Designing a minibinder against an Ancylobacter PIN domain nuclease

The surface our binder covers is a patchwork of helices, loops and a little strand, where alanines, leucines, methionines and a tryptophan lie among several arginines. It belongs to our target, the PIN domain nuclease of a toxin-antitoxin system from Ancylobacter.

Here is the target: MGMPLLLDTCAALWVAQGAPISDEARGTLIEARLRGAPISISPMSAWEIGKLVEQGRVRLAMEPAKWFSALAGLPGMSIAMMTPETLIASSFLPGVPPLDPVDRVLIATARDQGYRLMTRDRIMLDYAETGYLQAVGC

And here is our starting minibinder, 70 residues long: MKEMFLFFLEIFGKDEDALLKFVKARLSQIGRLTEEEREEVRRDAREVAKEYGLSEEFLRKLDEVLEEFR

This is the structural model for those sequences.
Amino acid sequence: MGMPLLLDTCAALWVAQGAPISDEARGTLIEARLRGAPISISPMSAWEIGKLVEQGRVRLAMEPAKWFSALAGLPGMSIAMMTPETLIASSFLPGVPPLDPVDRVLIATARDQGYRLMTRDRIMLDYAETGYLQAVGC
Amino acid sequence: MKEMFLFFLEIFGKDEDALLKFVKARLSQIGRLTEEEREEVRRDAREVAKEYGLSEEFLRKLDEVLEEFR
Repeated sequence: MGMPLLLDTCAALWVAQGAPISDEARGTLIEARLRGAPISISPMSAWEIGKLVEQGRVRLAMEPAKWFSALAGLPGMSIAMMTPETLIASSFLPGVPPLDPVDRVLIATARDQGYRLMTRDRIMLDYAETGYLQAVGC
Repeated sequence: MKEMFLFFLEIFGKDEDALLKFVKARLSQIGRLTEEEREEVRRDAREVAKEYGLSEEFLRKLDEVLEEFR
């Protein structure tokens, strides 16, 4: 199996809505499907999407819980585990990690469970360049 | 809009009900569509349906979805 993917919150939104993403990200998603590698989304992204909708910063075609369930139920998608160990690890990331708590939890999840993190966030991609995270730009 | 259909089919496969939901989610981001824009989506869908073997029922249901965004 190829290495599994973890989508950050924005990547999850773009994938769910078919928004334009880089050729590299598209190819990575297709390869994951062909190889049977999971494409995962985090419970932290569900929380973040709920906040974005509540703040009026994101509009969804359906109730956020239904939206998340529909995405997670697509072929090849899964929900990443959130464990106490991973949550604690998010506070002790090496190097100069992002300050945002959701970003830190996503990074810790990817590190602990062997995901490549798919993201467009420059801060996350910069952190990956230091060798502490595997990432794919989208 | 052809990219939207191809994206779904390449990544998630040929599940017509899921594809319709995917299309509706995308159109809801856009909001209203002009008649020209709706016709472009119909044209793109017919091309993709020939290539991937999507049913006539899918095309009829897509028409119904597009009318929601007039």

However plausible they seem, the structures and binding effects I describe are all computed, and none is measured. Each design makes one swap in the binder and is compared with the best design so far, which I call the baseline.

Design 1. We begin with Q29M, in the binder's second helix. The starting binder has no reliable placement on the target, so we cannot say what Q29 touches. Against that baseline, predicted binding is far better. The binder now settles with M29 against the target's Q17 and W67, probably because a flexible, nonpolar side chain suits the tryptophan ring better than an amide does. We carry Q29M forward.

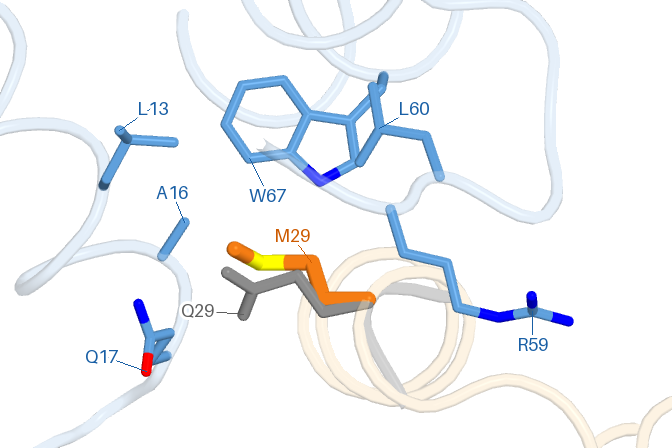
Q29M, with the old binder laid onto the new pose, shows the old side chain in gray, the new in orange and target residues, including Q17 and W67, in blue. Here and below, any dashes link polar atoms that lie close in one sampled model; a bond that most other predictions lack is treated as absent in the text.

Design 2. L9I changes a first-helix leucine that makes no lasting contact with the target. Predicted binding with L9I worsens sharply. The isoleucine makes none either, although binder F8 picks up target L74 and binder E10 loses target R26. Direct contacts don't explain this; perhaps branching near the backbone disturbs the binder's own packing. We keep L9.

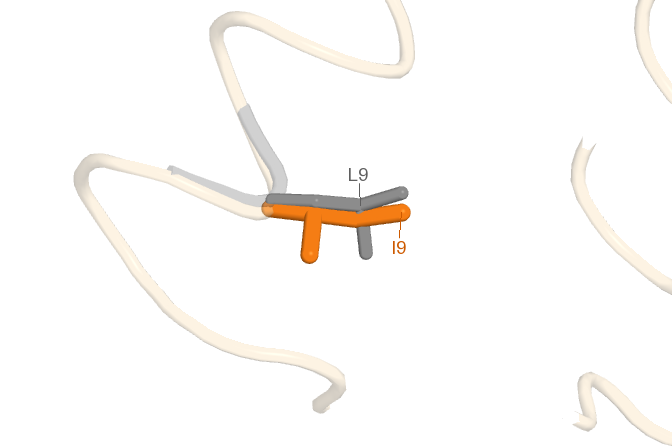
L9I, with no target residue near enough to be drawn.

Design 3. R26S replaces a second-helix arginine that lies against the target's Q17 and hydrogen-bonds to its backbone. Incorporating R26S is expected to boost affinity. The serine bonds to the backbone of target A16 instead, and binder M29 now also reaches target L13. The shorter side chain may let the helix sit more snugly. R26S joins the baseline.

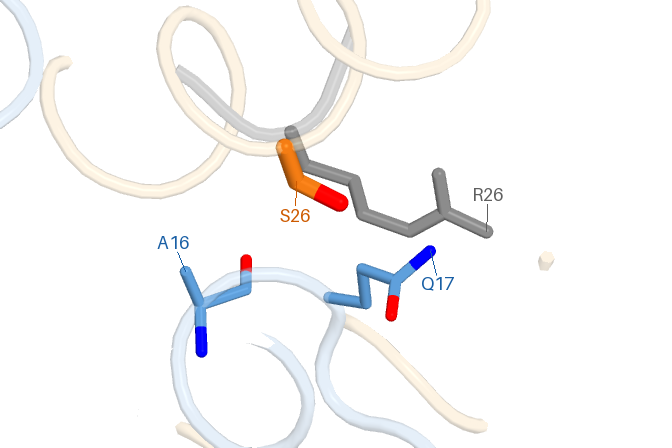
R26S beside target residues A16 and Q17.

Design 4. Next is F22L, in the second helix, where the phenylalanine rests on the target's A16 and L74. In this model, F22L appears to leave the binder worse at binding the target. Leucine keeps both partners, but the first helix's contacts change: F8 gains target A16, Q17 and G18, while E10 loses target R26 and F12 loses target R33 and P75. The larger ring may help hold that helix in position, so F22 stays.

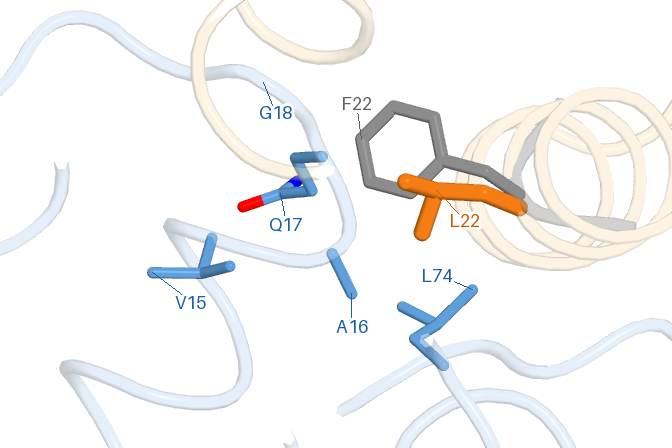
F22L among target residues including V15, A16 and L74.

Design 5. S28Y changes a second-helix serine that touches the target's A61 and M62 and shares a backbone-to-backbone hydrogen bond with A61. For S28Y, the direction of predicted binding is steeply downward. The binder can no longer be placed with confidence. Where two backbones come this close, there is probably no room for a tyrosine ring. We keep the serine.

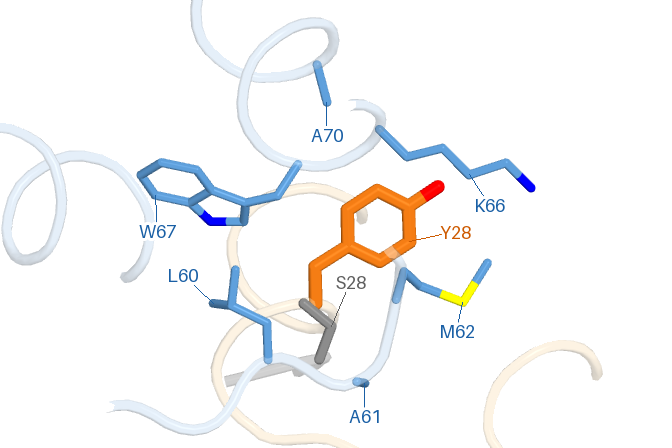
S28Y with nearby target residues, including A61, M62 and W67.

Design 6. E10K reverses a charge on the first helix, where the glutamate lies against the target's R26 and I30. Here is the call for E10K: predicted binding is far down. The lysine only grazes target I30, and binder I11 loses that same residue. A positive charge is likely unwelcome beside the target's arginine, and the baseline stands.

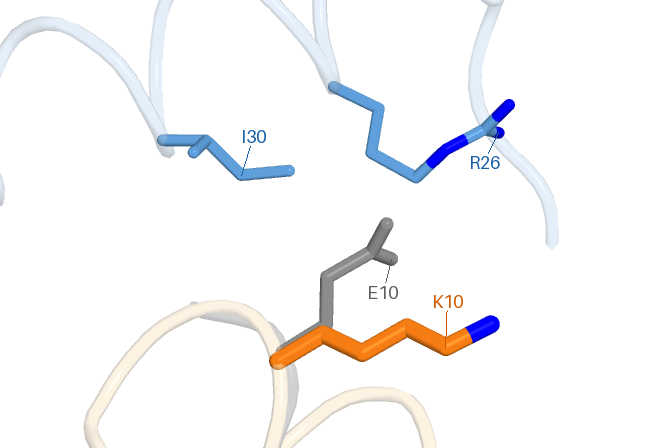
E10K beside target residues R26 and I30.

Design 7. I30P alters the binder's own I30, a second-helix residue that just brushes the target's R59. Compared with the baseline, computed binding is far worse. Proline makes glancing contact with target R59 and A61, which hardly explains so large an effect. It lacks a backbone amide hydrogen and restricts the chain, so it may distort the helix next to binder S28 and M29. We set it aside.

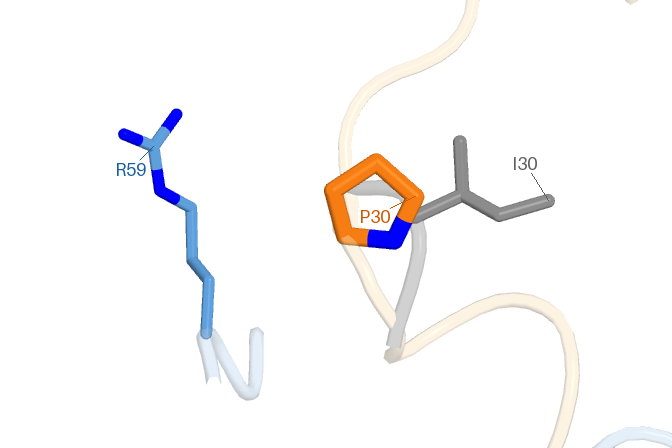
I30P next to target residue R59.

Design 8. E3R reverses a charge early in the first helix, at a residue in faint contact with the target's G18. Predicted binding with E3R holds about level. The arginine leans on target P20, but the contact seems to add little, perhaps because it lies at the rim of the interface. The baseline keeps E3.

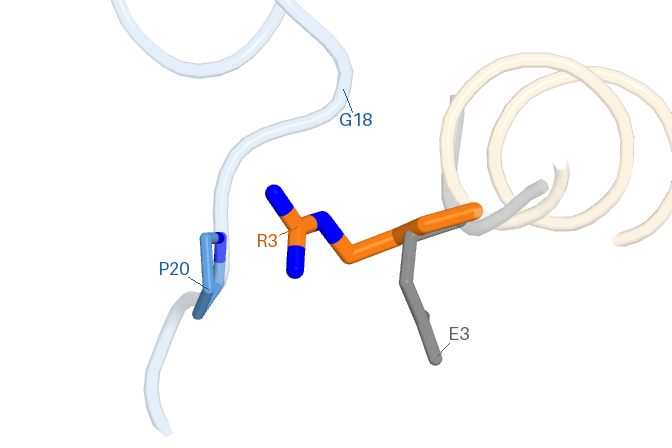
E3R near target residues G18 and P20.

Design 9. Now take I11L. This first-helix isoleucine nestles against the target's L29 and I30, and its backbone hydrogen-bonds to target R33. Incorporating I11L is predicted to reduce affinity greatly. Leucine keeps those contacts and even rests on R33, but binder E10 loses target R26, and binder F12 loses both target V15 and its own bond to R33. The different branching apparently unsettles the neighbors, so I11 stays.

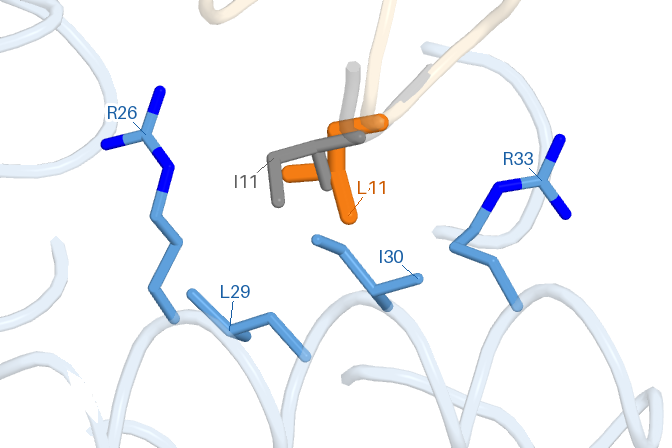
I11L among target residues R26, L29, I30 and R33.

Design 10. A25F enlarges a second-helix alanine whose backbone hydrogen-bonds to the target's W67. In this model, A25F appears to leave the binder far worse at binding. The ring reaches target A16, M62, W67, A70, L71 and L74, but the hydrogen bond goes and the binder shifts. Despite some new contacts elsewhere, binder E10, I11 and F12 lose target R26, I30 and V15, respectively. The ring probably acts as a wedge, and we leave it out.

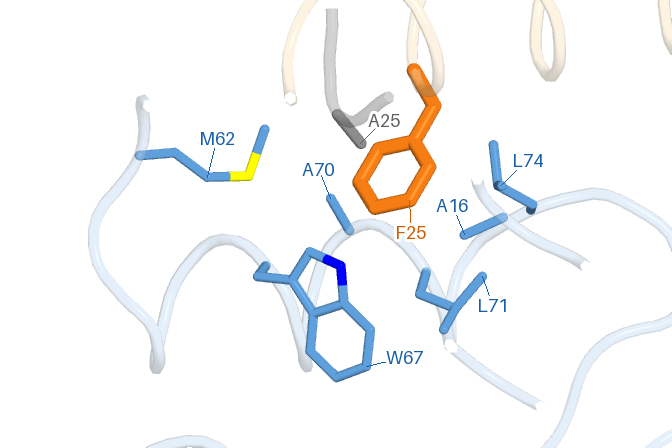
A25F with target residues A16, M62, W67, A70, L71 and L74.

Design 11. M29I revisits the second-helix methionine, which now touches the target's L13, A16, Q17 and W67. In summary, M29I sends predicted binding sharply downward. Isoleucine retains only Q17 and W67. Elsewhere, binder F69 gains target A61, while binder F12 loses its bond to target R33. Being nonpolar seems insufficient here without methionine's reach and flexibility. M29 remains.

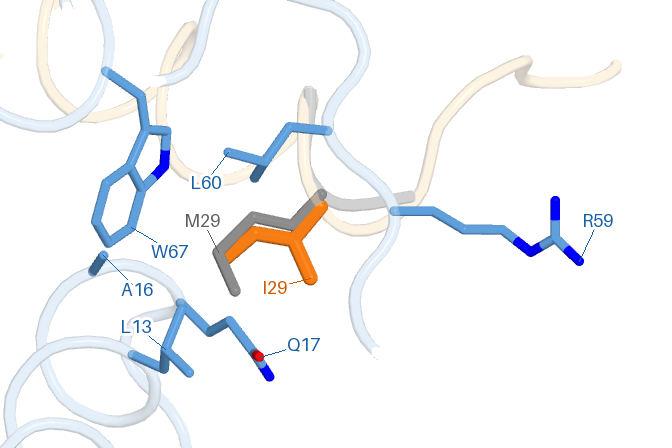
M29I among target residues including L13, A16, Q17 and W67.

Design 12. F12A acts on the first helix, where the phenylalanine contacts the target's V15, L74, P75 and M77 and bonds through its backbone to target R33. The call for F12A is that modelled binding is far down. No dependable pose emerges. A methyl group presumably cannot fill the hydrophobic patch that the ring covers, which suggests F12 is an anchor. We retain it.

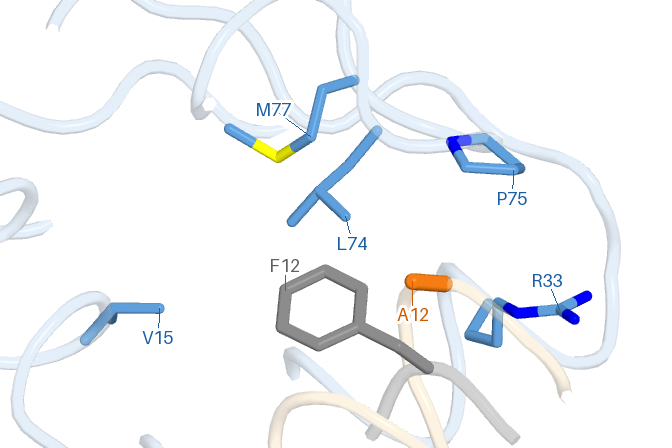
F12A with target residues V15, R33, L74, P75 and M77.

Design 13. I30W returns to the second-helix isoleucine that lightly touches the target's R59. Set against the baseline, predicted binding is worse. The new residue's backbone hydrogen-bonds to R59, so the contacts alone don't account for the decline. The bulky ring may simply fit this spot less comfortably than isoleucine. The baseline is unchanged.

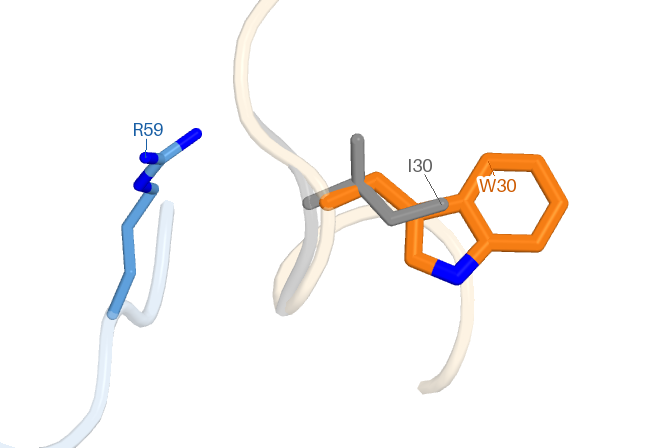
I30W next to target residue R59.

Design 14. I11R puts a positive charge on the first helix, where isoleucine meets the target's L29 and I30 and its backbone bonds to target R33. Expected binding with I11R worsens greatly, and the binder's placement becomes uncertain. A long, charged side chain is probably a poor match for those nonpolar partners, especially with a target arginine nearby. We discard the swap.

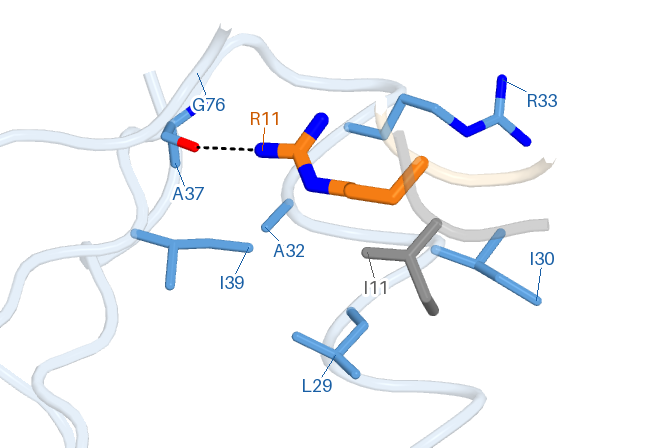
I11R among target residues including L29, I30 and R33.

Design 15. I11E tries a negative charge in place of the same isoleucine, beside the target's L29, I30 and R33. Incorporating I11E is predicted to cut affinity severely. Again there is no trustworthy pose, even though glutamate could in principle pair with an arginine. Taken with leucine and arginine, this suggests the site needs both isoleucine's nonpolar character and its shape. I11 stays.

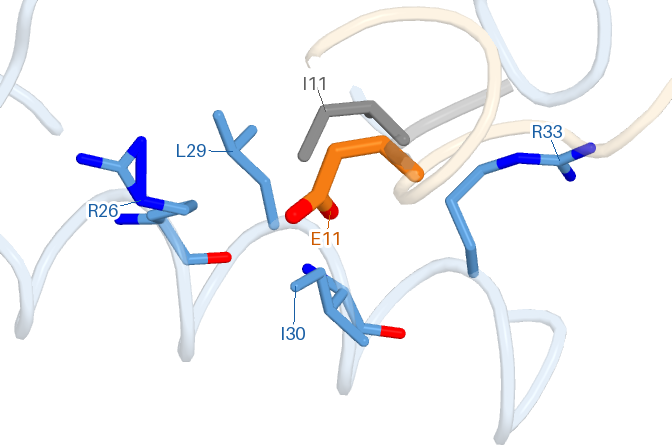
I11E, laid onto the earlier design's pose, with target residues R26, L29, I30 and R33.

Design 16. E10R replaces the first-helix glutamate that sits against the target's R26 and I30. In this model, E10R appears to make the binder far worse at binding the target. The new arginine brings its charge close to target R26, and binder I11 loses target I30. Repulsion is the likely reason, as it fits the lysine result too. We keep E10.

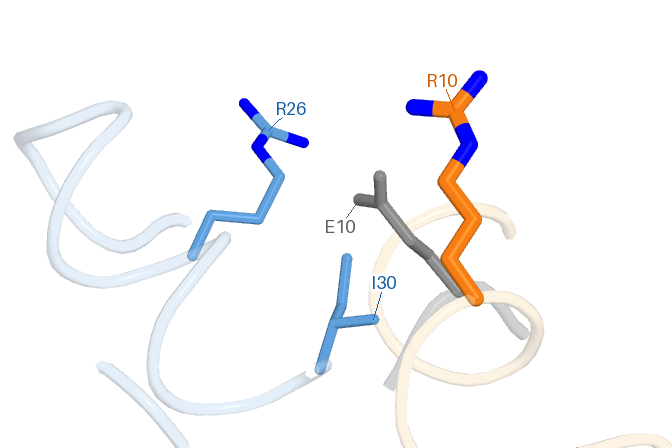
E10R beside target residues R26 and I30.

Design 17. A25I puts a branched side chain on the second helix, replacing the alanine whose backbone bonds to the target's W67. For A25I, the direction of predicted binding is upward. Isoleucine preserves that bond and adds contact with target A16, W67, A70 and L74. It seems large enough to fill this hydrophobic space without displacing the binder as phenylalanine does. We adopt A25I.

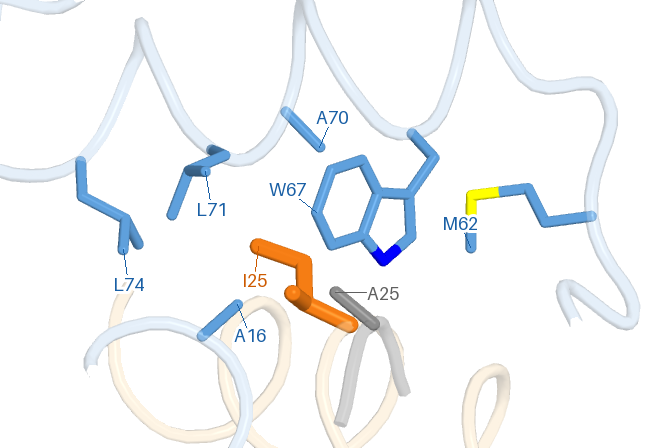
A25I with target residues A16, M62, W67, A70, L71 and L74.

The best design overall is Q29M+R26S+A25I. It has a confidently modelled interface and is predicted to bind far better than the start.

Here is its sequence: MKEMFLFFLEIFGKDEDALLKFVKISLSMIGRLTEEEREEVRRDAREVAKEYGLSEEFLRKLDEVLEEFR

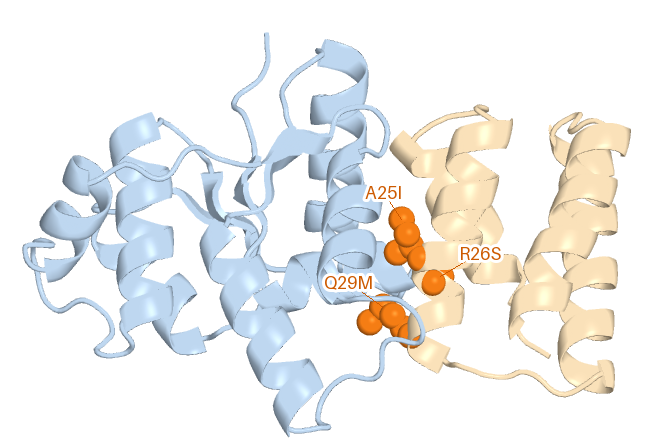
The whole final complex, with the target in pale blue, the binder in pale orange and the side chains of Q29M+R26S+A25I as orange spheres.

So what does this target want? On the binder's second helix, the predictions favor well-fitted nonpolar side chains around target A16, W67 and L74: a flexible methionine at 29, a medium-sized isoleucine at 25 and an aromatic ring at 22. At 26 and 28, where the binder meets the target's backbone, they favor small, hydrogen-bonding serines.

On the first helix, they favor phenylalanine at 12 for the patch around target V15 and P75, and isoleucine at 11 against target L29 and I30, with both backbones bonding to target R33. At 10 they favor glutamate, which forms a salt bridge with target R26 in the final model.

The predictions argue against a positive charge at binder position 10, either charge at 11, large rings at 25, 28 or 30, proline at 30, and removing the rings at 12 or 22. They also advise care in exchanging leucine and isoleucine, since shape appears to matter both at 11, within the interface, and at 9, outside it.